# Redesigning an antibody Fv against a putative ATP/GTP binding protein

The target is a putative ATP/GTP binding protein from *Streptomyces viridochromogenes*.

Target sequence: MCCAGSPPTRWHAAPDTHGGPVTRVGSGTVNDPSAKTSHEVDVAAHGEDGDGREALLGIGEAKWNDVMGAGHLERLRRIRTLLTTRGTATEATRPHCFSGAGFTDELHHLARNDPAIQLIDLTRLCHGE

Starting Fv, numbered sequentially along each chain: VH: QVQLQESGPGLVAPSQSLSITCTVSGFSLSDYEMNWVRQPPGKGLEWLGMILDDGDAYYNSALKSRLSISKDNSKSQVFLKMNSLHTDDTARYYCARTLEMALSYWGQGTTVTVSS VL: DIVLTQSPASLSASVGETVTITCRASGNIGTDLAWYQQKQGKSPQLLVYYASRLADGVPSRFSGSGSGTQYSLKINSLQPDDFGSYYCQHEDEKITFGGGTKLEIK

Computed backbone of the complex, before any changes:
């Protein structure tokens, strides 16, 4: 099979999606004590920012059986902003949307207007495109 | 062709409940977050709460005990319920859609007056 | 929670002038700040998002700037249609508005 690994396994091998070298990848929970809840992302990628500090380079959501729309991107943006307000350096953090079924026209449009947004289908995941 | 339209009762007595419906067209509620915002006469904007694409809701902390936000994706409707009304709840009530971490589309709003 | 403080609360200006409205956040919010215009009797309309990105259809005489805790909305060459109220807004999992700035014709 072209894409035998899960998105976290394949994602670290695609450096054009992170804006820098990735040192670790995993799924993660972002705790929010002020709302007494947590926020989960499917993928979190860490590496070094331009100053050599460990930085959160990417956060991602995956949807394989249905077309991904703008709501998943907005969730990732909200999580990134929450991390900023809690003191995490997020200037290098890129939202990643993974889909096996594709993306709505509006999500494609948003990604064309914001180069930080990464839309990753099976072709891109398998071949690093 | 995104459209949002609020429909509410107009006049409500104190201590009663308020129910407002936001009807949307041109997009699916399963793909977007929706917000409720109010504006008392001559005053600023006050966020009431939001409902996420998956149905989870968040509320203004000061009003949380009196608010309920729900939706029906198949009818393209978002609902606001507010209990135990006070005259201070007199306001124009808006629904709005989030995009780019901002409220990019707003309804025309509906005025609710809380008076004996 | 983040608190947004706008200033001034009101100002008067003439057509053709340049004005600046400010918004201060109680903590670092990065560039996650939006600006709205509200004309009397109308719904708010998005002007700026991500601190400096103009919404579709907004004239280029509007500009937003700032990051961290300090933000500005600048309106060059005021037109008659620019008078009204202006609000800044931040979103994380809650939405916060500034108190508003009323821009009146002189």
């Amino acid at each position: 099979m072209c894409c035998a690994g899960s998105p976290p396994t394949r994602w670290h091998a695609a450096p054009d999606t992170h804006g820098g070298p990735v040192t670790r990848v995993g799924s993660g929970t972002v705790n929010d004590p002020s709302a007494k809840t947590s926020h989960e992302v499917d993928v979190a990628a860490h590496g070094e920012d331009g100053d050599g500090r460990e930085a959160l380079l990417g956060i991602g959501e995956a949807k394989w059986n249905d077309v991904m729309g703008a709501g998943h991107l907005e969730r990732l943006r909200r999580i990134r902003t929450l991390l900023t307000t809690r003191g995490t350096a997020t200037e290098a953090t890129r939202p990643h949307c993974f889909s096996g079924a594709g993306f709505t026209d509006e999500l494609h449009h948003l990604a064309r207007n914001d180069p930080a947004i990464q839309l990753i289908d099976l072709t891109r995941l398998c071949h690093g495109e | 062709q995104v459209q949002l339209q609020e429909s509410g009762p107009g006049l409500v007595a104190p201590s009663q409940s308020l129910s407002i419906t936001c009807t949307v067209s041109g997009f699916s509620l399963s793909d977007y977050e929706m917000n409720w915002v109010r504006q008392p006469p001559g005053k600023g904007l006050e966020w009431l709460g939001m409902i996420l694409d998956d149905g989870d809701a968040y509320y203004n902390s000061a009003l949380k005990s009196r608010l309920s936000i729900s939706k029906d994706n198949s009818k393209s409707q978002v609902f606001l319920k507010m209990n135990s009304l006070h005259t201070d709840d007199t306001a124009r009530y808006y629904c709005a859609r989030t995009l780019e971490m901002a409220l990019s589309y707003w309804g025309q709003g509906t005025t609710v007056t809380v008076s004996s | 929670d983040i608190v947004l403080t706008q200033s001034p609360a009101s100002l008067s200006a003439s057509v053709g002038e340049t004005v600046t409205i400010t918004c201060r956040a109680s903590g670092n919010i990065g560039t996650d700040l939006a600006w709205y215009q509200q004309k009397q009797g109308k719904s708010p309309q998005l002007l700026v998002y991500y601190a400096s990105r103009l919404a579709d259809g907004v004239p280029s005489r509007f500009s937003g700037s700032g990051s961290g805790t300090q933000y500005s909305l600048k309106i060059n060459s005021l037109q008659p249609d620019d008078f009204g109220s202006y609000y800044c807004q931040h979103e994380d999992e809650k939405i916060t508005f500034g108190g508003g700035t009323k821009l009146e014709i002189k």

Every structure and outcome here is a computed prediction, not a measurement.

## Mutant 1

Does VL Tyr50Asn/Asp92Glu/Glu93Asp hold onto the target as well as the starting design? No, it is predicted to hold on less well.

Originally, VL Tyr50 lies against target Arg77 and hydrogen-bonds to it, VL Asp92 grazes the same helix, and VL Glu93 sits near the like-charged target Asp32. The mutant cannot be placed reliably on the target, so contacts cannot explain the loss. The starting design remains the incumbent.

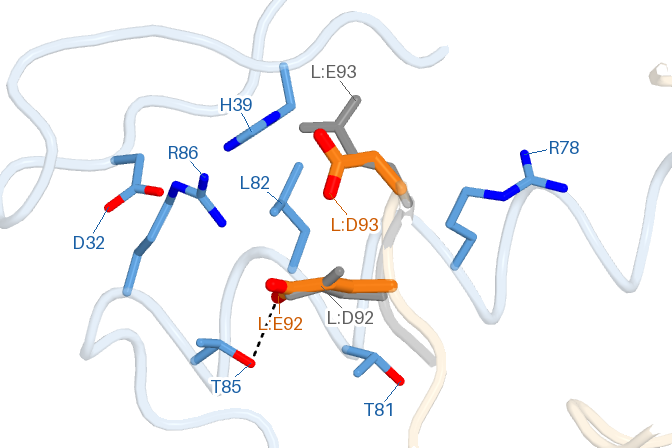
VL Asp92Glu/Glu93Asp near target Asp32, Arg78 and Leu82, with old side chains gray, new ones orange and target residues blue. In every panel, a dashed line is a polar contact in that particular model; the text follows the consensus of the predictions, so the two can differ.

## Mutant 2

Does VH Asp31Gly with VL Glu93Phe hurt or help binding? It helps greatly in the prediction, and this mutant becomes the incumbent.

VL position 93 trades an acid near target Asp32 for a ring nestled against target His39, Arg75, Arg78 and Ile79. VH Gly31 keeps the backbone hydrogen bond to target Gly71. Relieving repulsion while burying a nonpolar surface probably explains the gain, although neither replacement is tested alone.

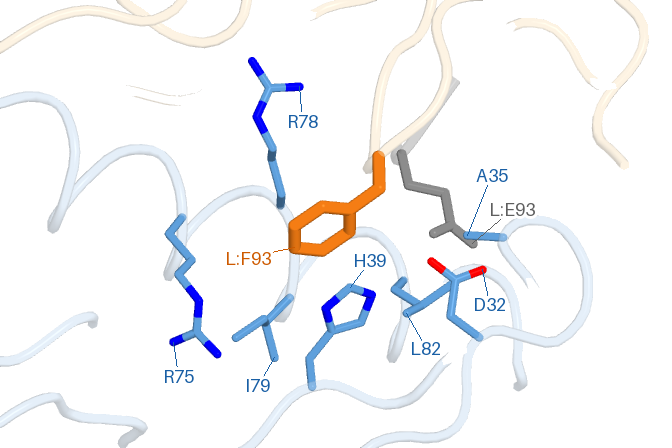
VL Glu93Phe among target Asp32, His39, Arg75, Arg78 and Ile79.

## Mutant 3

Does VL Asn28Arg/Tyr50Asn favour binding or disfavour it? Neither, the prediction suggests, and the incumbent stays.

VL Asn28 only skims the target, whereas its arginine replacement forms a salt bridge with target Glu91. Meanwhile VL Asn50 gives up the tyrosine's hydrogen bond and packing with target Arg77. Gain and loss may cancel.

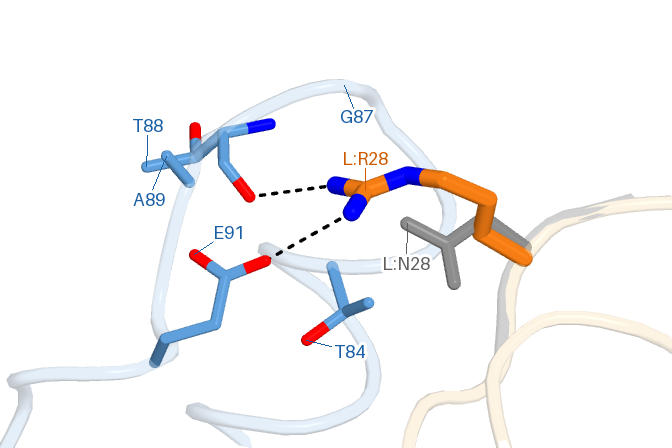
VL Asn28Arg near target Thr84 and Glu91.

## Mutant 4

Would VH Glu33Asp with VL Phe93Leu help or hurt the interaction? It is predicted to hurt, so neither is kept.

The shorter VH acid still pairs with target Arg78. VL Leu93 still meets target His39 and Arg78 but loses the ring's contacts with Arg75 and Ile79, suggesting that leucine fills this site less well.

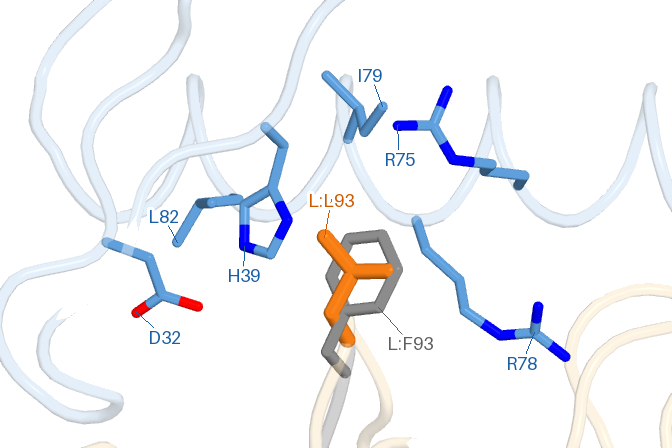
VL Phe93Leu beside target His39, Arg75, Arg78 and Ile79.

## Mutant 5

With VH Tyr58Phe and VL Glu91Asp, does the Fv hold on as well as before? Yes, about as well by computation, and the incumbent stands.

VH Phe58 rests on target His39 as the tyrosine does, so the hydroxyl seems dispensable. VL Asp91 preserves the salt bridge to target Arg78 and also lies against that residue. Both replacements conserve the chemistry in use.

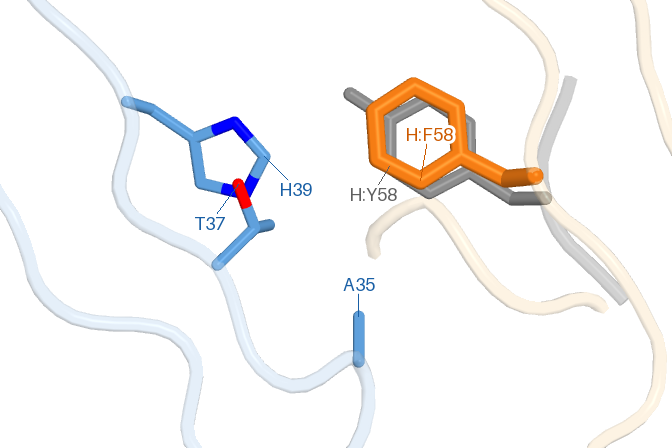
VH Tyr58Phe next to target Ala35, Thr37 and His39.

## Mutant 6

Is binding hurt or helped by VH Thr98Ser/Glu100Asn with VL Lys94Arg? Predicted binding is helped, and all three replacements are carried forward.

VH Glu100 forms a salt bridge with target Arg77 and touches Leu110, but sits near the target's acidic Glu74. Neutral asparagine removes that repulsion and hydrogen-bonds to Arg77, keeping the backbone bond to Glu74 while losing Leu110.

VL Lys94 hardly reaches target Ser34; arginine rests against it and adds a salt bridge to target Asp32. VH Ser98 retains the hydrogen bond to target Arg78. Better charge matching is the likely cause, though the credit cannot be divided.

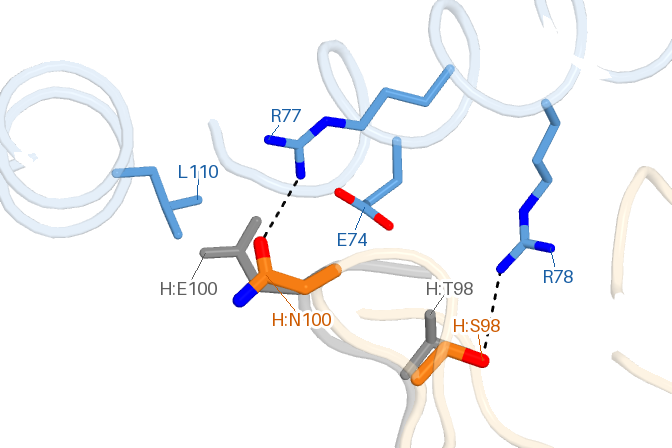
VH Thr98Ser/Glu100Asn facing target Glu74, Arg77, Arg78 and Leu110.

## Mutant 7

Does VH Gly31Asn with VL Phe93Ser favour or disfavour binding? It strongly disfavours modelled binding and is dropped.

VL Ser93 hydrogen-bonds to target Asp32 but abandons the ring's packing against target His39, Arg78, Ile79 and Leu82. VL Arg94 also loses its salt bridge. VH Asn31 keeps its backbone bond and adds contact with target Gly69. Even new salt bridges from VH Asp53 and VH Asp54 to target Arg75 apparently cannot make up for the ring.

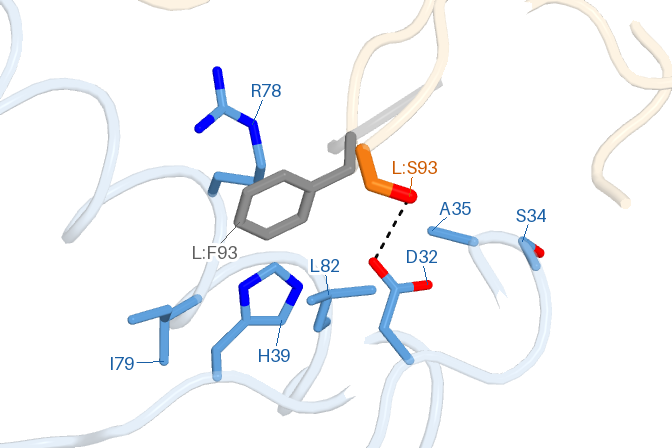
VL Phe93Ser amid target Asp32, His39, Arg78, Ile79 and Leu82.

## Mutant 8

Would VH Tyr32Glu with VL Phe93Leu help or hurt? It would hurt badly, according to the prediction, so the incumbent stays.

VH Tyr32 lightly touches target Ala70 and Glu106, and glutamate there brings two negative charges together. This time VL Leu93 keeps the ring's partners. Repulsion from target Glu106 is a plausible culprit, but leucine also appears in mutant 4 and may share the blame.

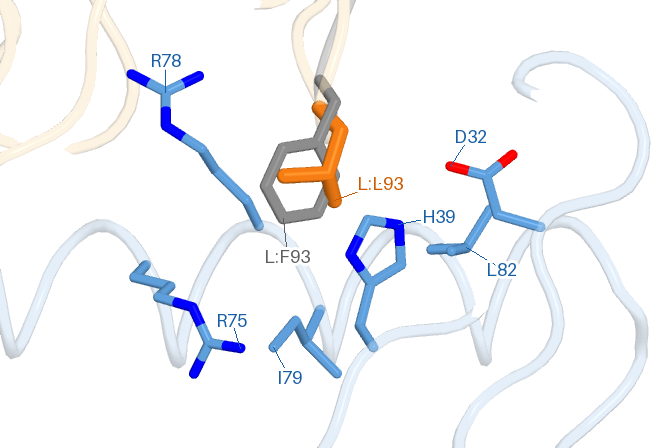
VL Phe93Leu with target His39, Arg78, Ile79 and Leu82.

## Mutant 9

Does VH Gly31Glu/Asp53Leu with VL Asp92Tyr grip the target as well as the incumbent? Yes, its expected grip is about the same, and it is not adopted.

VH Leu53 extends that position's contact from target Gly71 to His72, and VL Tyr92 reaches target Leu82 as well as Thr81. The backbone bonds from VH position 31 and VL position 92 survive. Extra packing here brings no evident net benefit.

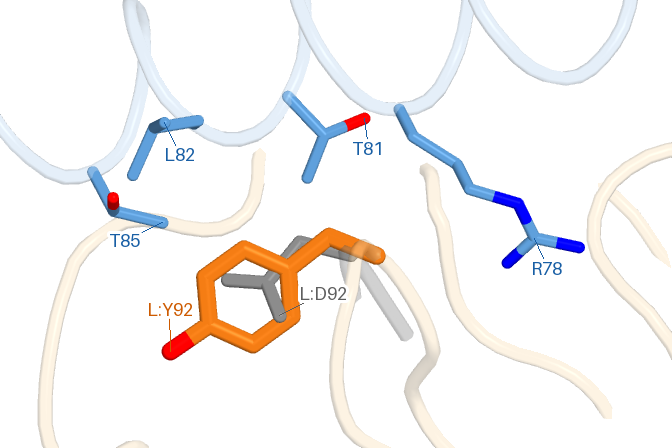
VL Asp92Tyr alongside target Arg78, Thr81 and Leu82.

## Mutant 10

Is binding favoured or disfavoured by VL Glu91Asn/Phe93Asp? It is heavily disfavoured in the calculation, and the pair is discarded.

The replacements remove both an acid that pairs with target Arg78 and the ring lying against target Ile79 and Leu82. No dependable complex emerges, so blaming those losses is an inference from the incumbent's structure.

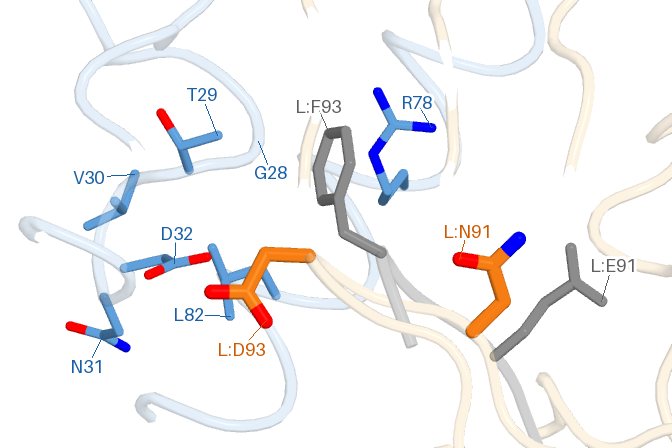
VL Glu91Asn/Phe93Asp with target Asp32, Arg78 and Leu82.

## Mutant 11

Would VH Asn100Val/Met101Asp with VL Glu91Gln help or hurt the interaction? It is computed to hurt severely, leaving the incumbent in place.

VH Val100 loses the hydrogen bond to target Arg77. VH Asp101 gives up methionine's packing against target Arg78 and puts an acid near target Glu74. VL Gln91 loses the salt bridge to Arg78. Any of these could contribute, even with the backbone bonds to Glu74 intact.

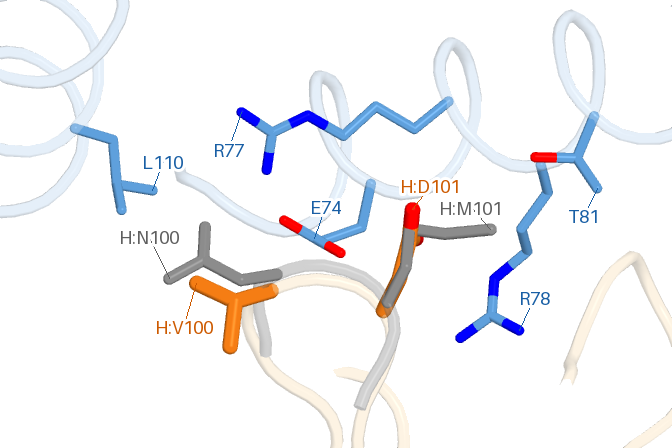
VH Asn100Val/Met101Asp opposite target Glu74, Arg77 and Arg78.

## Mutant 12

Does VH Tyr32Leu/Asn100Arg still hold on as well? Yes, roughly as well in the model, so nothing is carried forward.

VH Leu32 makes no lasting contact where tyrosine makes little. VH Arg100 keeps the backbone bond to target Glu74 and exchanges the hydrogen bond to target Arg77 for packing against Leu110. A salt bridge gained between VH Arg97 and target Glu106 may help even the balance.

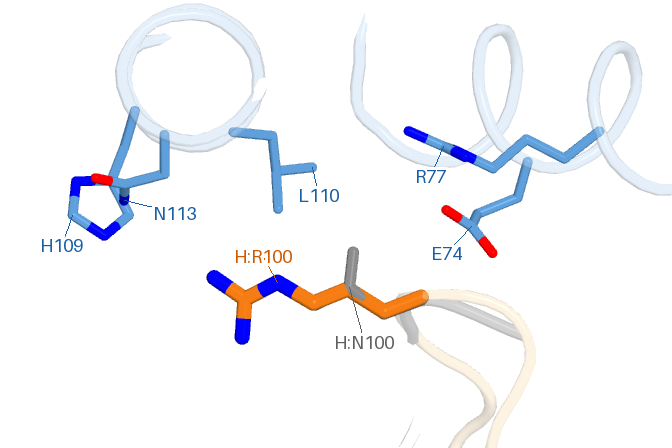
VH Asn100Arg near target Glu74, Arg77 and Leu110.

## Mutant 13

Does VH Glu33Thr with VL Ile29Glu hurt or help binding? Neither, as predicted, and the incumbent remains.

VH Thr33 rests against target Arg78 instead of forming a salt bridge, while VL position 29 stays at the fringe near target Thr84. That salt bridge seems expendable, perhaps because VL Glu91 still offers Arg78 a countercharge.

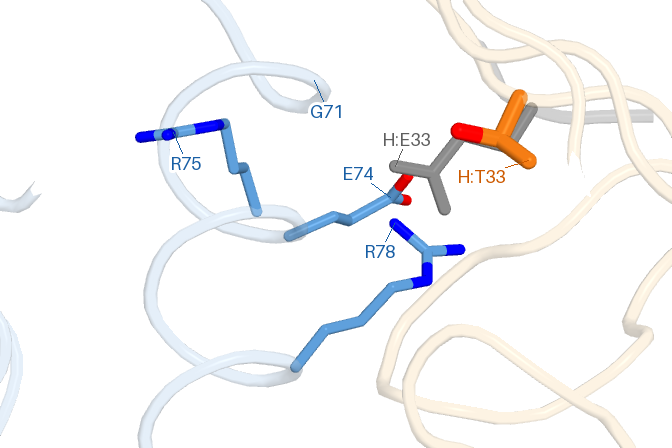
VH Glu33Thr beside target Glu74, Arg75 and Arg78.

## Mutant 14

Does VH Asn100Trp with VL Gly30Arg favour binding or disfavour it? It sharply disfavours predicted binding and is set aside.

VH Trp100 trades the hydrogen bond to target Arg77 for contact with Leu110, much as arginine does without net harm in mutant 12. VL Arg30, replacing a glycine that scarcely meets the target, bonds to the backbone of target Thr90 but presses against the like-charged target Arg80. That repulsion, or tryptophan's bulk, may be responsible; VH Ser98 also loses its bond to target Arg78.

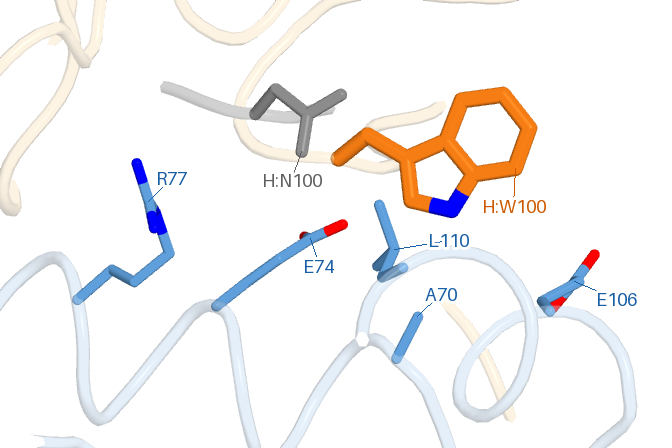
VH Asn100Trp among target Glu74, Arg77 and Leu110.

## Mutant 15

Would VL Gly30Asn/Asp32Ala help or hurt? Neither, really, in the computed interaction, and the incumbent is unchanged.

VL Asn30 gains a hydrogen bond to target Thr90 and contact with target Glu91. VL Ala32 loses the aspartate's hydrogen bond and close fit with target Thr81. One polar contact plausibly offsets the other.

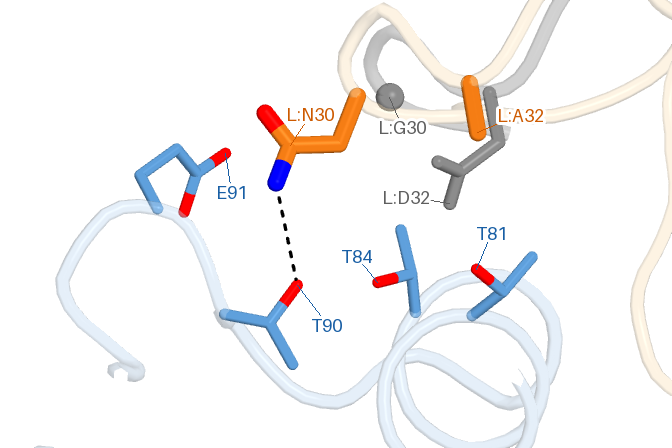
VL Gly30Asn/Asp32Ala near target Thr81, Thr90 and Glu91.

## Mutant 16

Does VH Tyr32Phe/Glu33Asp hold onto the target as well as before? Yes, and it is predicted to hold even better, becoming the incumbent.

VH Phe32 settles against target Ala70 and Glu106, which the tyrosine only brushes. VH Asp33 keeps the salt bridge to target Arg78, and VL Asp92 gains contact with target Leu82. Shedding the hydroxyl may let the ring sit closer, but the shorter acid could contribute too.

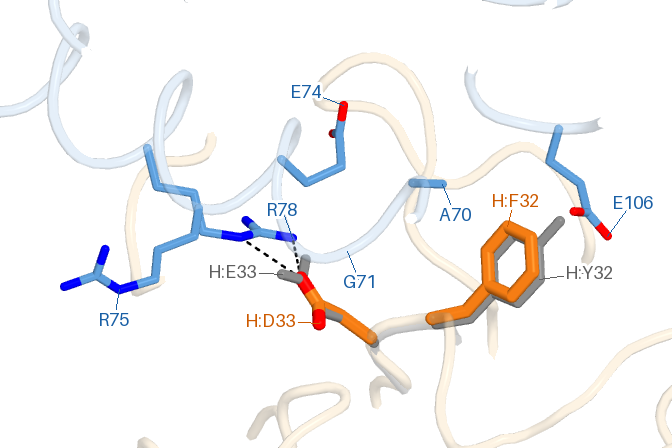
VH Tyr32Phe/Glu33Asp facing target Ala70, Arg78 and Glu106.

## What this target wants

Mutant 16 is the best design overall, with far better predicted binding than the start. It carries VH Asp31Gly/Tyr32Phe/Glu33Asp/Thr98Ser/Glu100Asn and VL Glu93Phe/Lys94Arg.

Final sequence: VH: QVQLQESGPGLVAPSQSLSITCTVSGFSLSGFDMNWVRQPPGKGLEWLGMILDDGDAYYNSALKSRLSISKDNSKSQVFLKMNSLHTDDTARYYCARSLNMALSYWGQGTTVTVSS VL: DIVLTQSPASLSASVGETVTITCRASGNIGTDLAWYQQKQGKSPQLLVYYASRLADGVPSRFSGSGSGTQYSLKINSLQPDDFGSYYCQHEDFRITFGGGTKLEIK

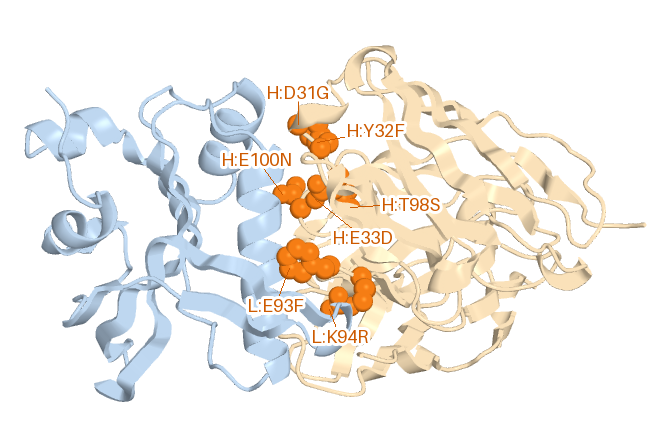
The final complex, with the target pale blue, the binder pale orange and side chains that differ from the start as orange spheres.

The predictions most consistently favour phenylalanine at VL 93, against target His39, Arg78, Ile79 and Leu82. Around target Arg78, they favour an acid at VL 91, methionine at VH 101 and a small hydroxyl side chain at VH 98; the acid at VH 33 appears more negotiable. They also favour VH Asn100 and VL Tyr50 beside target Arg77, VL Arg94 opposite target Asp32, and VH Phe32 against target Ala70 and Glu106.

They disfavour smaller or polar residues at VL 93, acids at VH 32, 100 or 101 near target Glu106 and Glu74, and VH Trp100 combined with a positive charge beside target Arg80. Because every mutant combines replacements, each of these preferences remains an inference.